Engineer: The target is a bacterial acyl carrier protein: MDEPLFAAIRRIAADVFGVPVDQITPASSHDSIENWDSIHHLNLVLSLEHAFSVQFEPEQIQQMLSIDLVVRQVREAMARRDAGTSR

The starting binder is a nanobody, numbered sequentially along the chain rather than by an antibody scheme: EVQLQASGGGLVQAGGSLRLSCAASGRTRMITYMAWFRQAPGKEREFVTAIFLPTGSTSYTDSVKGRFTISRDNAKNTVYLEMNSLKPEDTAVYYCATSNSFDPSESPTEEGYDYWGQGTQVTVSS

Co-folded model of the target and the binder:
Amino acid sequence: MDEPLFAAIRRIAADVFGVPVDQITPASSHDSIENWDSIHHLNLVLSLEHAFSVQFEPEQIQQMLSIDLVVRQVREAMARRDAGTSR
Amino acid sequence: EVQLQASGGGLVQAGGSLRLSCAASGRTRMITYMAWFRQAPGKEREFVTAIFLPTGSTSYTDSVKGRFTISRDNAKNTVYLEMNSLKPEDTAVYYCATSNSFDPSESPTEEGYDYWGQGTQVTVSS
């Protein structure tokens, strides 16, 4: 788990779901966060795309079943973004 | 996981109106699309309309545009189909269906839906 990446994602998720940041763990999911429904899931995805300058495909969005899976999808999207650019 | 109950069908004369309801229960928080399909005797099941719950965006097959309206209640567990200016060609069993997909290209396809109700009969007489 990339600690700085997790910390950033944790903060975004807490804001979207309206819960304390300490409540967000890698295992947090649609089943453990009451407010994590399809509407808030879309809001989370849009917030992540903005924060990390990435775009997700629908199948990636659907695989974000828990916070640790969100972190994985963001990490993979950032890697693709960075591979496509010269620094 | 998701159970769907469609209701509100019946017999109506051409030009009349009906309102169908579809109530969802079970693991409903993950639903992104709710849709209506219909199947006339001897024909394939066809897409009628869908609503994307996160934004409220709707789509309709051409033959029902301007006559049918899909809507949802405040609780998001029930959708309605308001059917106006009904024609004999609208006679069918109407099915509601749900999807957890975020892919809009799948919303008008039968294969894009995971859970299906039993259907409700709509009969439009001349």
């Amino acid at each position: 788990m990339d600690e700085p990446l997790f910390a950033a994602i944790r903060r975004i998720a807490a804001d979207v779901f309206g819960v304390p940041v300490d409540q967000i763990t890698p295992a947090s999911s649609h089943d453990s966060i009451e407010n994590w429904d399809s509407i808030h899931h879309l809001n989370l995805v849009l917030s992540l795309e903005h924060a990390f300058s990435v775009q997700f495909e629908p199948e990636q969005i659907q695989q974000m079943l828990s916070i640790d899976l969100v972190v994985r999808q963001v990490r993979e999207a950032m890697a693709r973004r960075d591979a496509g650019t010269s620094r | 996981e998701v159970q769907l109950q469609a209701s509100g069908g019946g017999l109506v004369q051409a030009g009349g109106s009906l309102r169908l309801s579809c109530a969802a229960s079970g693991r409903t928080r993950m639903i992104t699309y709710m849709a209506w399909f219909r199947q006339a005797p001897g024909k394939e099941r066809e897409f009628v309309t869908a609503i994307f719950l996160p934004t409220g965006s709707t789509s309709y097959t051409d033959s029902v545009k301007g006559r049918f309206t899909i809507s949802r209640d405040n609780a998001k567990n029930t959708v309605y189909l308001e059917m106006n200016s009904l024609k004999p060609e609208d006679t069918a069993v109407y099915y509601c269906a749900t999807s957890n997909s975020f892919d809009p290209s799948e919303s008008p396809t039968e294969e894009g839906y995971d859970y299906w109700g039993q259907g409700t009969q709509v009969t439009v007489s001349s």

Where do they meet?

Analyst: The site spans target loop residues H30, D31, I33, E34, W36 and D37, and helical residues S38, I39, H41, L42, P58, I61 and Q62. The binder's CDR1 lies along the loop, CDR2 sits by S38 and L42, and CDR3 reaches across the helices. All structures and binding changes here are computed by a predictive model, not measured.

Engineer: The first step is R29K, in CDR1. The arginine hydrogen-bonds to the backbone of target H30, I33 and E34, rests against E34 and D37, and has a backbone-to-backbone bond with S38. Does lysine strengthen or weaken the complex?

Analyst: It strengthens the predicted complex greatly, and the variant becomes the parent sequence. Lysine keeps those hydrogen bonds and lies against W36 and D37. Its compact, positive tip probably fits among the loop's carbonyl oxygens better than arginine's broad, flat one.

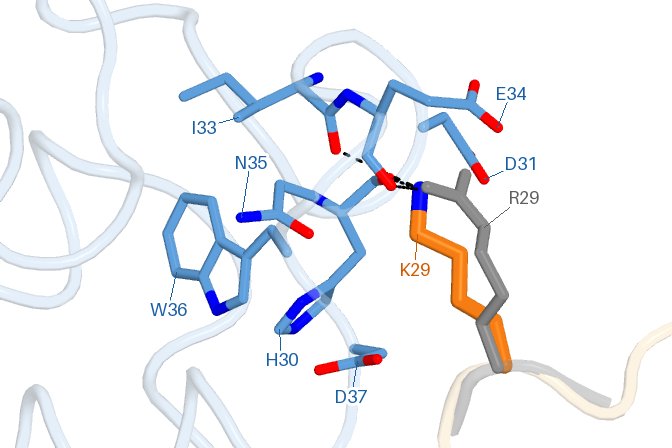
R29K beside target H30, D31 and I33 through D37, with the old side chain gray, the new one orange and target residues blue. The close-ups each come from a single predicted structure, whose polar contacts are dashed; the discussion ignores those that don't recur across predictions.

Engineer: Next is F102W, in CDR3. The phenylalanine contacts target H41, L42, P58 and I61, and its backbone bonds to Q62. Does binding rise?

Analyst: Yes, predicted binding rises, and W102 joins the parent sequence. Tryptophan keeps that packing and extends it to S38 and Q62. The hydrogen bonds from binder positions 101 and 102 to Q62 disappear, as does binder M30's contact with S38, but the larger ring seems to compensate by covering more of this partly hydrophobic patch.

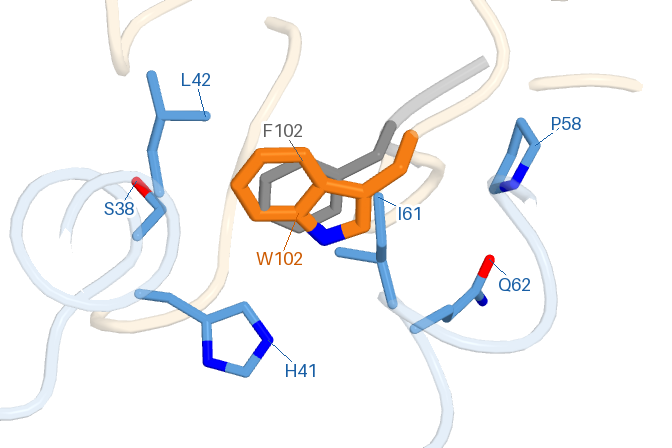
F102W with target S38, H41, L42, P58, I61 and Q62.

Engineer: Binder Y33, in CDR1, has no steady contact with the target. Is Y33Q likely to hurt the interaction?

Analyst: Yes, it likely does, so tyrosine stays. Glutamine makes no steady contact either. Binder K76 gains a salt bridge to target D37 and W102 a backbone bond to Q62, so the contacts don't explain the loss. Tyrosine may support the binder's own loops.

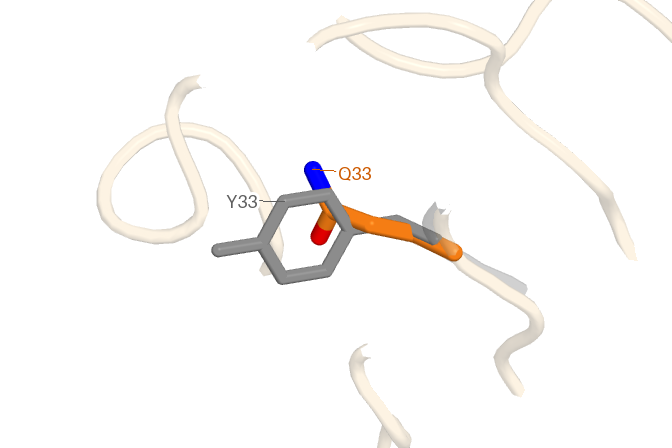
Y33Q, with no target residue near enough to draw.

Engineer: W102E replaces the ring lying across target S38, H41, L42, P58, I61 and Q62. Stronger or weaker?

Analyst: Much weaker in the prediction, and we keep tryptophan. The model cannot place this binder reliably. Glutamate presumably gives up the broad ring surface and brings a charge to nonpolar side chains.

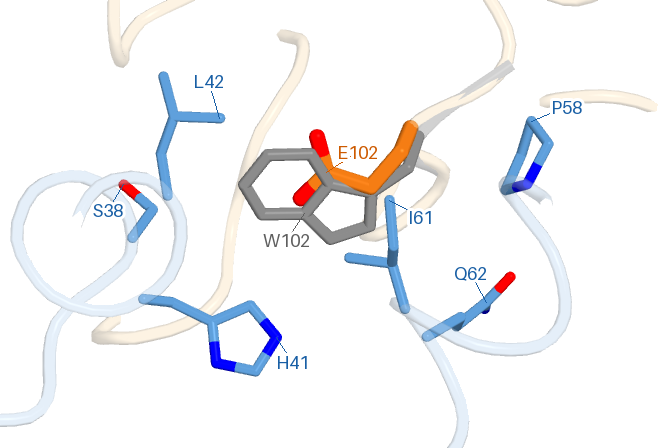
W102E with target S38, H41, L42, P58, I61 and Q62.

Engineer: In CDR2, L53 only grazes target S38 and I39. Does binding rise after L53M?

Analyst: No, predicted binding stays about flat, and leucine remains. Methionine just brushes I39, while the backbones of binder N100 and W102 gain bonds to Q62. A more flexible hydrophobic chain apparently adds little at this edge.

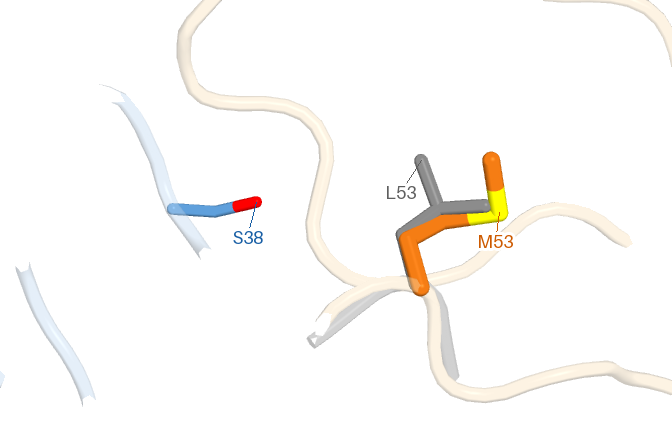
L53M near target S38.

Engineer: Would L53Y, replacing that same leucine at the fringe of S38 and I39, hurt the interaction?

Analyst: No, it probably stays about the same, and the parent sequence is unchanged. Tyrosine skims the same residues, and the N100 and W102 bonds to Q62 appear again. There seems to be room for a ring but little for it to grip.

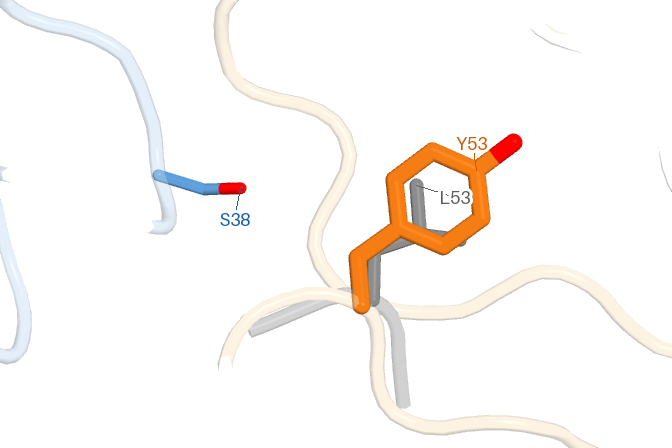
L53Y near target S38.

Engineer: Binder K29 bonds to the backbone of target H30, I33, E34 and S38, and leans on D37. What does K29Y do to the complex?

Analyst: It weakens the modelled complex, so lysine stays. Tyrosine lies against H30 and D37, hydrogen-bonds to D31 and keeps the S38 backbone link. However, the bonds to the H30, I33 and E34 backbone vanish, and binder M30 loses contact with H41. A neutral ring seems only a partial substitute for a positive tip.

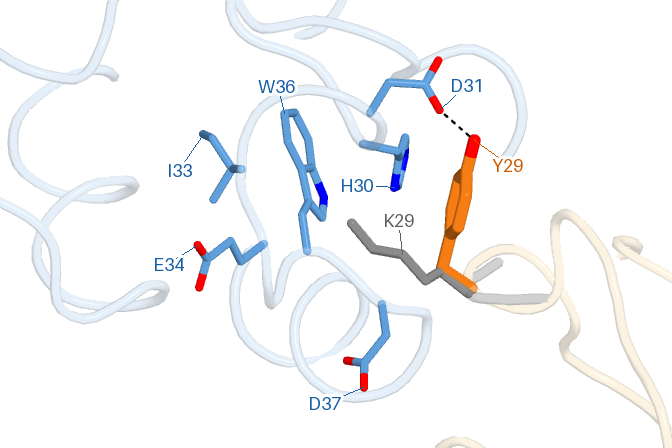
K29Y with target H30, D31, I33, E34, W36 and D37.

Engineer: Binder I31, in CDR1, bonds to target S38 through its backbone. Does I31A raise binding?

Analyst: No, computed binding is essentially level, and isoleucine is retained. Alanine makes the same bond, which plausibly explains why trimming the side chain is tolerated. Binder K29 gains contact with W36, M30 with S38, and N100 a backbone bond to Q62, without clear benefit.

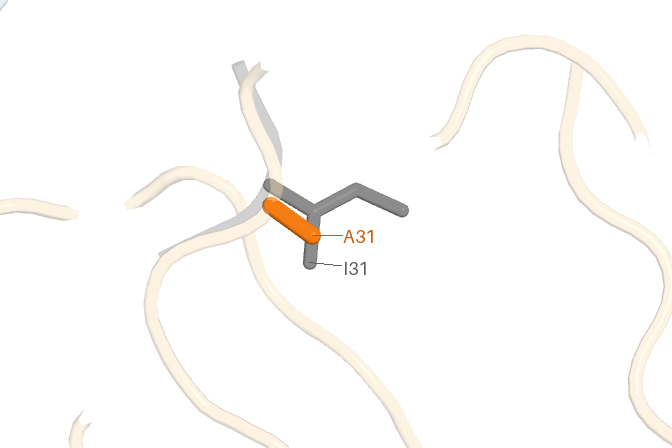
I31A, with no target residue close enough to show.

Engineer: K29T changes the lysine that reaches the backbone of target H30, I33 and E34. Is that likely to hurt?

Analyst: Yes, the predicted loss is large, and the mutation is dropped. No dependable binding arrangement emerges. Threonine can donate a hydrogen bond, but it is uncharged and probably too short to reach those backbone groups.

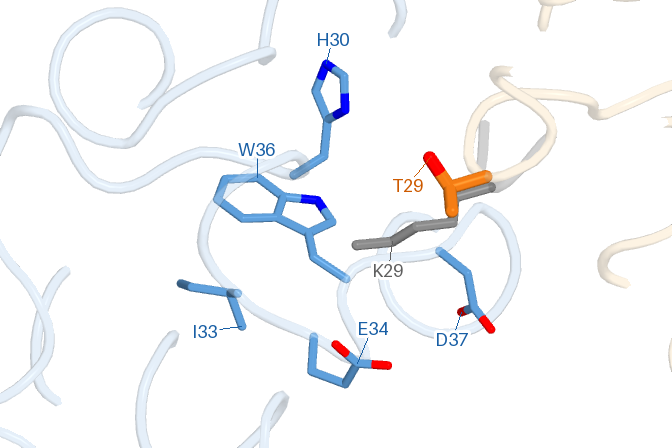
K29T laid onto the earlier design's pose, with target H30, I33, E34, W36 and D37.

Engineer: Does K29E, replacing that loop-bound lysine beside target D37, strengthen or weaken the complex?

Analyst: It weakens it sharply in the model, which leaves the binder's placement uncertain. We keep lysine. A carboxylate cannot donate hydrogen bonds to carbonyls, and it would likely be repelled by the target's acidic D31, E34 and D37.

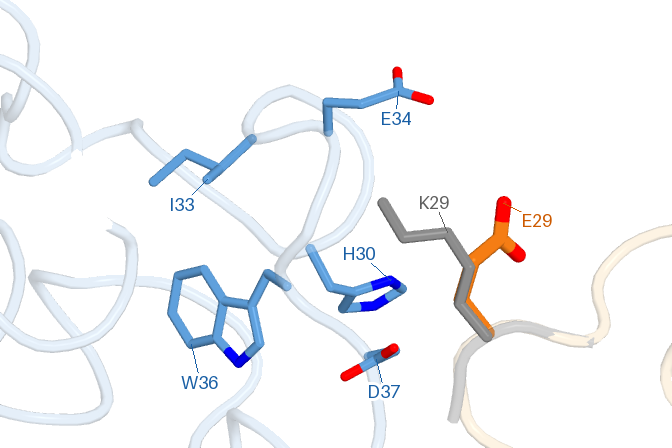
K29E superposed on the earlier design's pose, with target H30, I33, E34, W36 and D37.

Engineer: In CDR3, S101 now makes only a glancing contact with target Q62. Does binding go up with S101I?

Analyst: No, it is predicted to fall, so serine stays. Isoleucine hardly engages Q62 either. W102 gains its backbone bond to Q62, while binder M30 loses H41. The contacts give no clear cause, though a bulky, branched residue may disturb the loop presenting W102.

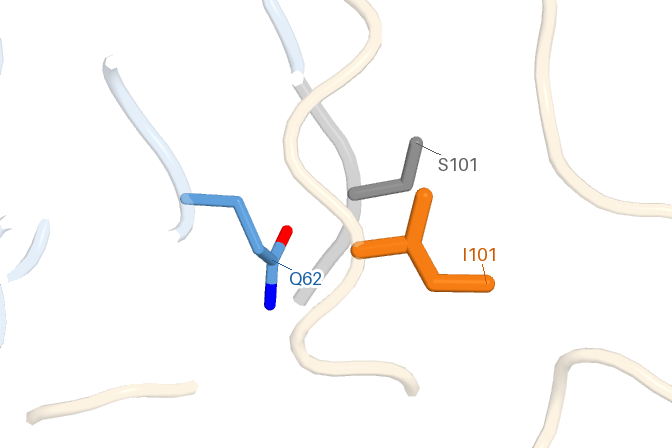
S101I beside target Q62.

Engineer: Would K29H, in place of the lysine bonded to the target's H30, I33 and E34 backbone, harm the interaction?

Analyst: Yes, it likely harms it severely, and it isn't carried forward. The model settles on no trustworthy complex. Histidine is shorter, stiffer and mostly uncharged at neutral pH, so it probably cannot bridge the loop as lysine does.

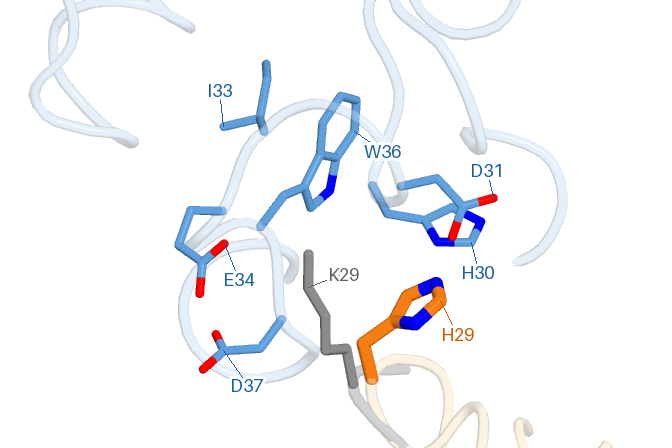
K29H placed on the earlier design's pose, with target H30, D31, I33, E34, W36 and D37.

Engineer: S101Y puts a ring where the serine brushes target Q62. Stronger or weaker?

Analyst: Far weaker, by prediction, and serine remains. Tyrosine finds no steady target contact. Taken with the isoleucine result, this suggests the position prefers a small side chain, perhaps to preserve the shape of CDR3.

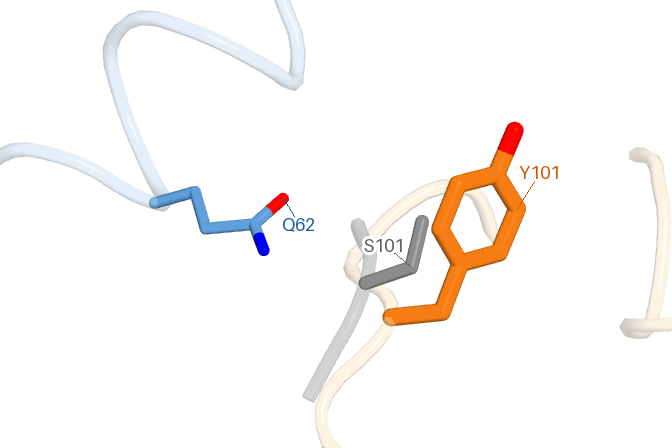
S101Y beside target Q62.

Engineer: L53I swaps the leucine skimming target S38 and I39 for its isomer. Does binding rise?

Analyst: Yes, modelled binding rises, and I53 enters the parent sequence. Isoleucine still only grazes those residues. The N100 and W102 backbones bond to Q62, but they also do with methionine and tyrosine, which bring no gain, so the contacts don't explain this. Branching next to the backbone might steady CDR2.

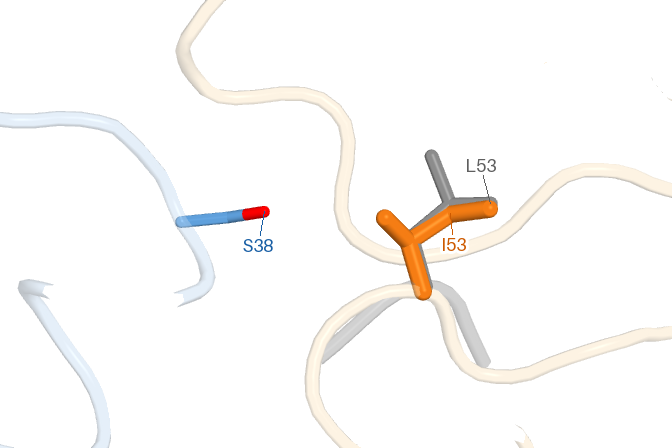
L53I near target S38.

Engineer: On this new parent sequence, K29 still bonds to the backbone of target H30, I33, E34 and S38 and rests on D37. Is K29L likely to hurt?

Analyst: Yes, a large loss is expected, so lysine stays. No reliable placement is found. Leucine offers hydrocarbon surface but neither a charge nor a side-chain hydrogen-bond donor, which suggests packing alone cannot hold this loop.

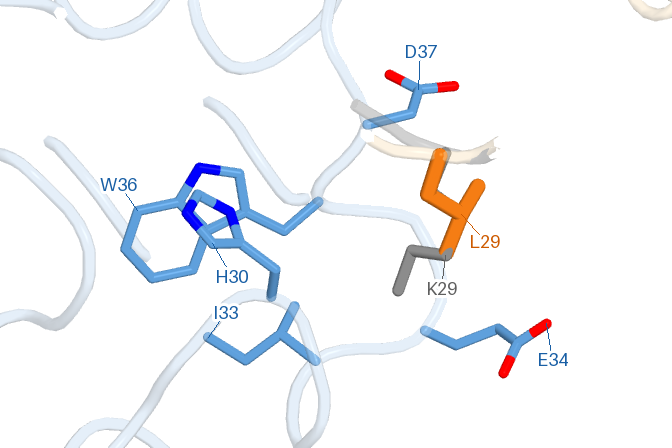
K29L overlaid on the earlier design's pose, with target H30, I33, E34, W36 and D37.

Engineer: In CDR2, T55 lightly touches target L42. Does T55Q strengthen or weaken the complex?

Analyst: It does neither appreciably in the prediction, and threonine is kept. Glutamine's longer chain does settle against L42, but a flexible polar group against a leucine probably earns little.

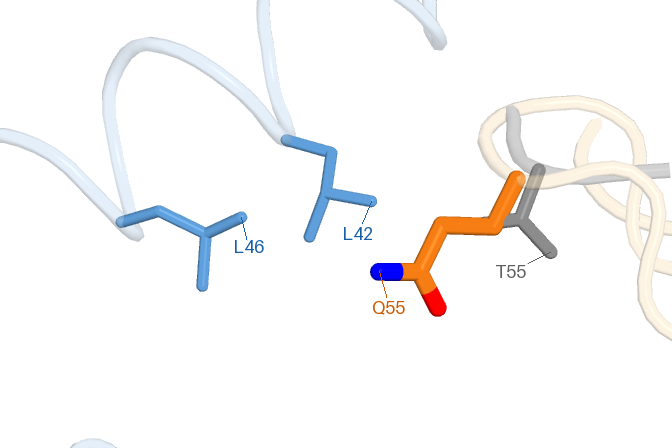
T55Q with target L42 and L46.

Engineer: Binder R27, in CDR1, forms a salt bridge with target D31. Does binding rise after R27Y?

Analyst: No, predicted binding falls steeply, and arginine stays. Tyrosine has no steady target contact, and the binder adopts a different pose. The lost charge pair probably helps position CDR1 on the acidic loop.

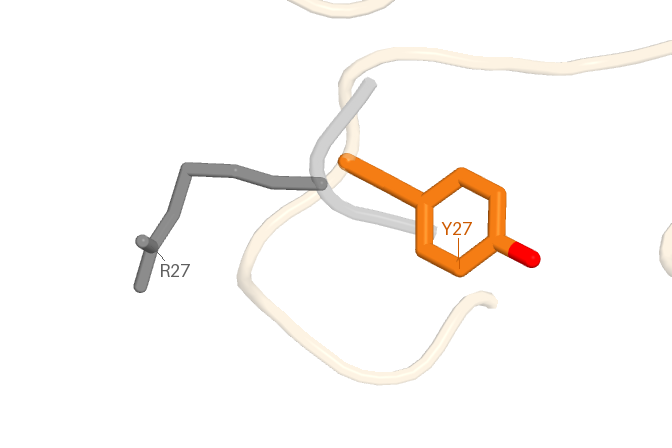
R27Y with the old binder laid onto the new pose, and no target residue near enough to draw.

Engineer: Which design comes out best overall?

Analyst: The one carrying R29K, L53I and F102W. It is predicted to bind far better than the start, with a confidently modelled interface: EVQLQASGGGLVQAGGSLRLSCAASGRTKMITYMAWFRQAPGKEREFVTAIFIPTGSTSYTDSVKGRFTISRDNAKNTVYLEMNSLKPEDTAVYYCATSNSWDPSESPTEEGYDYWGQGTQVTVSS

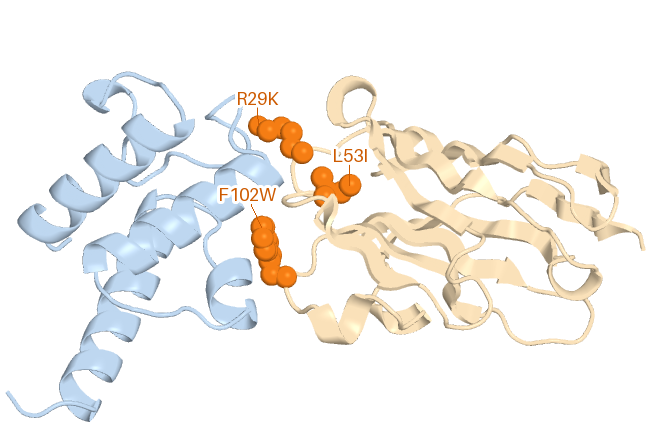
The whole final complex, with the target pale blue, the binder pale orange and side chains that differ from the start as orange spheres.

Engineer: So what does this target want from a binder?

Analyst: The predictions favor positive charge at its acidic loop and a broad aromatic ring on its helices. At the loop, that means binder R27 pairing with target D31, and K29 reaching the backbone of H30, I33 and E34. Arginine is workable at 29, but lysine does much better. On the helices, tryptophan at 102 beats phenylalanine and covers S38, H41, L42, P58, I61 and Q62.

Around these anchors, binder M30 rests against target H30, D37, S38 and H41, and P54 against S38 and L42. Backbone bonds tie binder positions 29 and 31 to S38, and 100 and 102 to Q62. Isoleucine is favored at 53 for unclear reasons, while 31 and 55 tolerate the substitutions tried.

The predictions argue against neutral or acidic residues at 29, losing the arginine at 27, an acid at 102, bulk at 101, and trading binder Y33 for glutamine, even though it makes no steady contact with the target.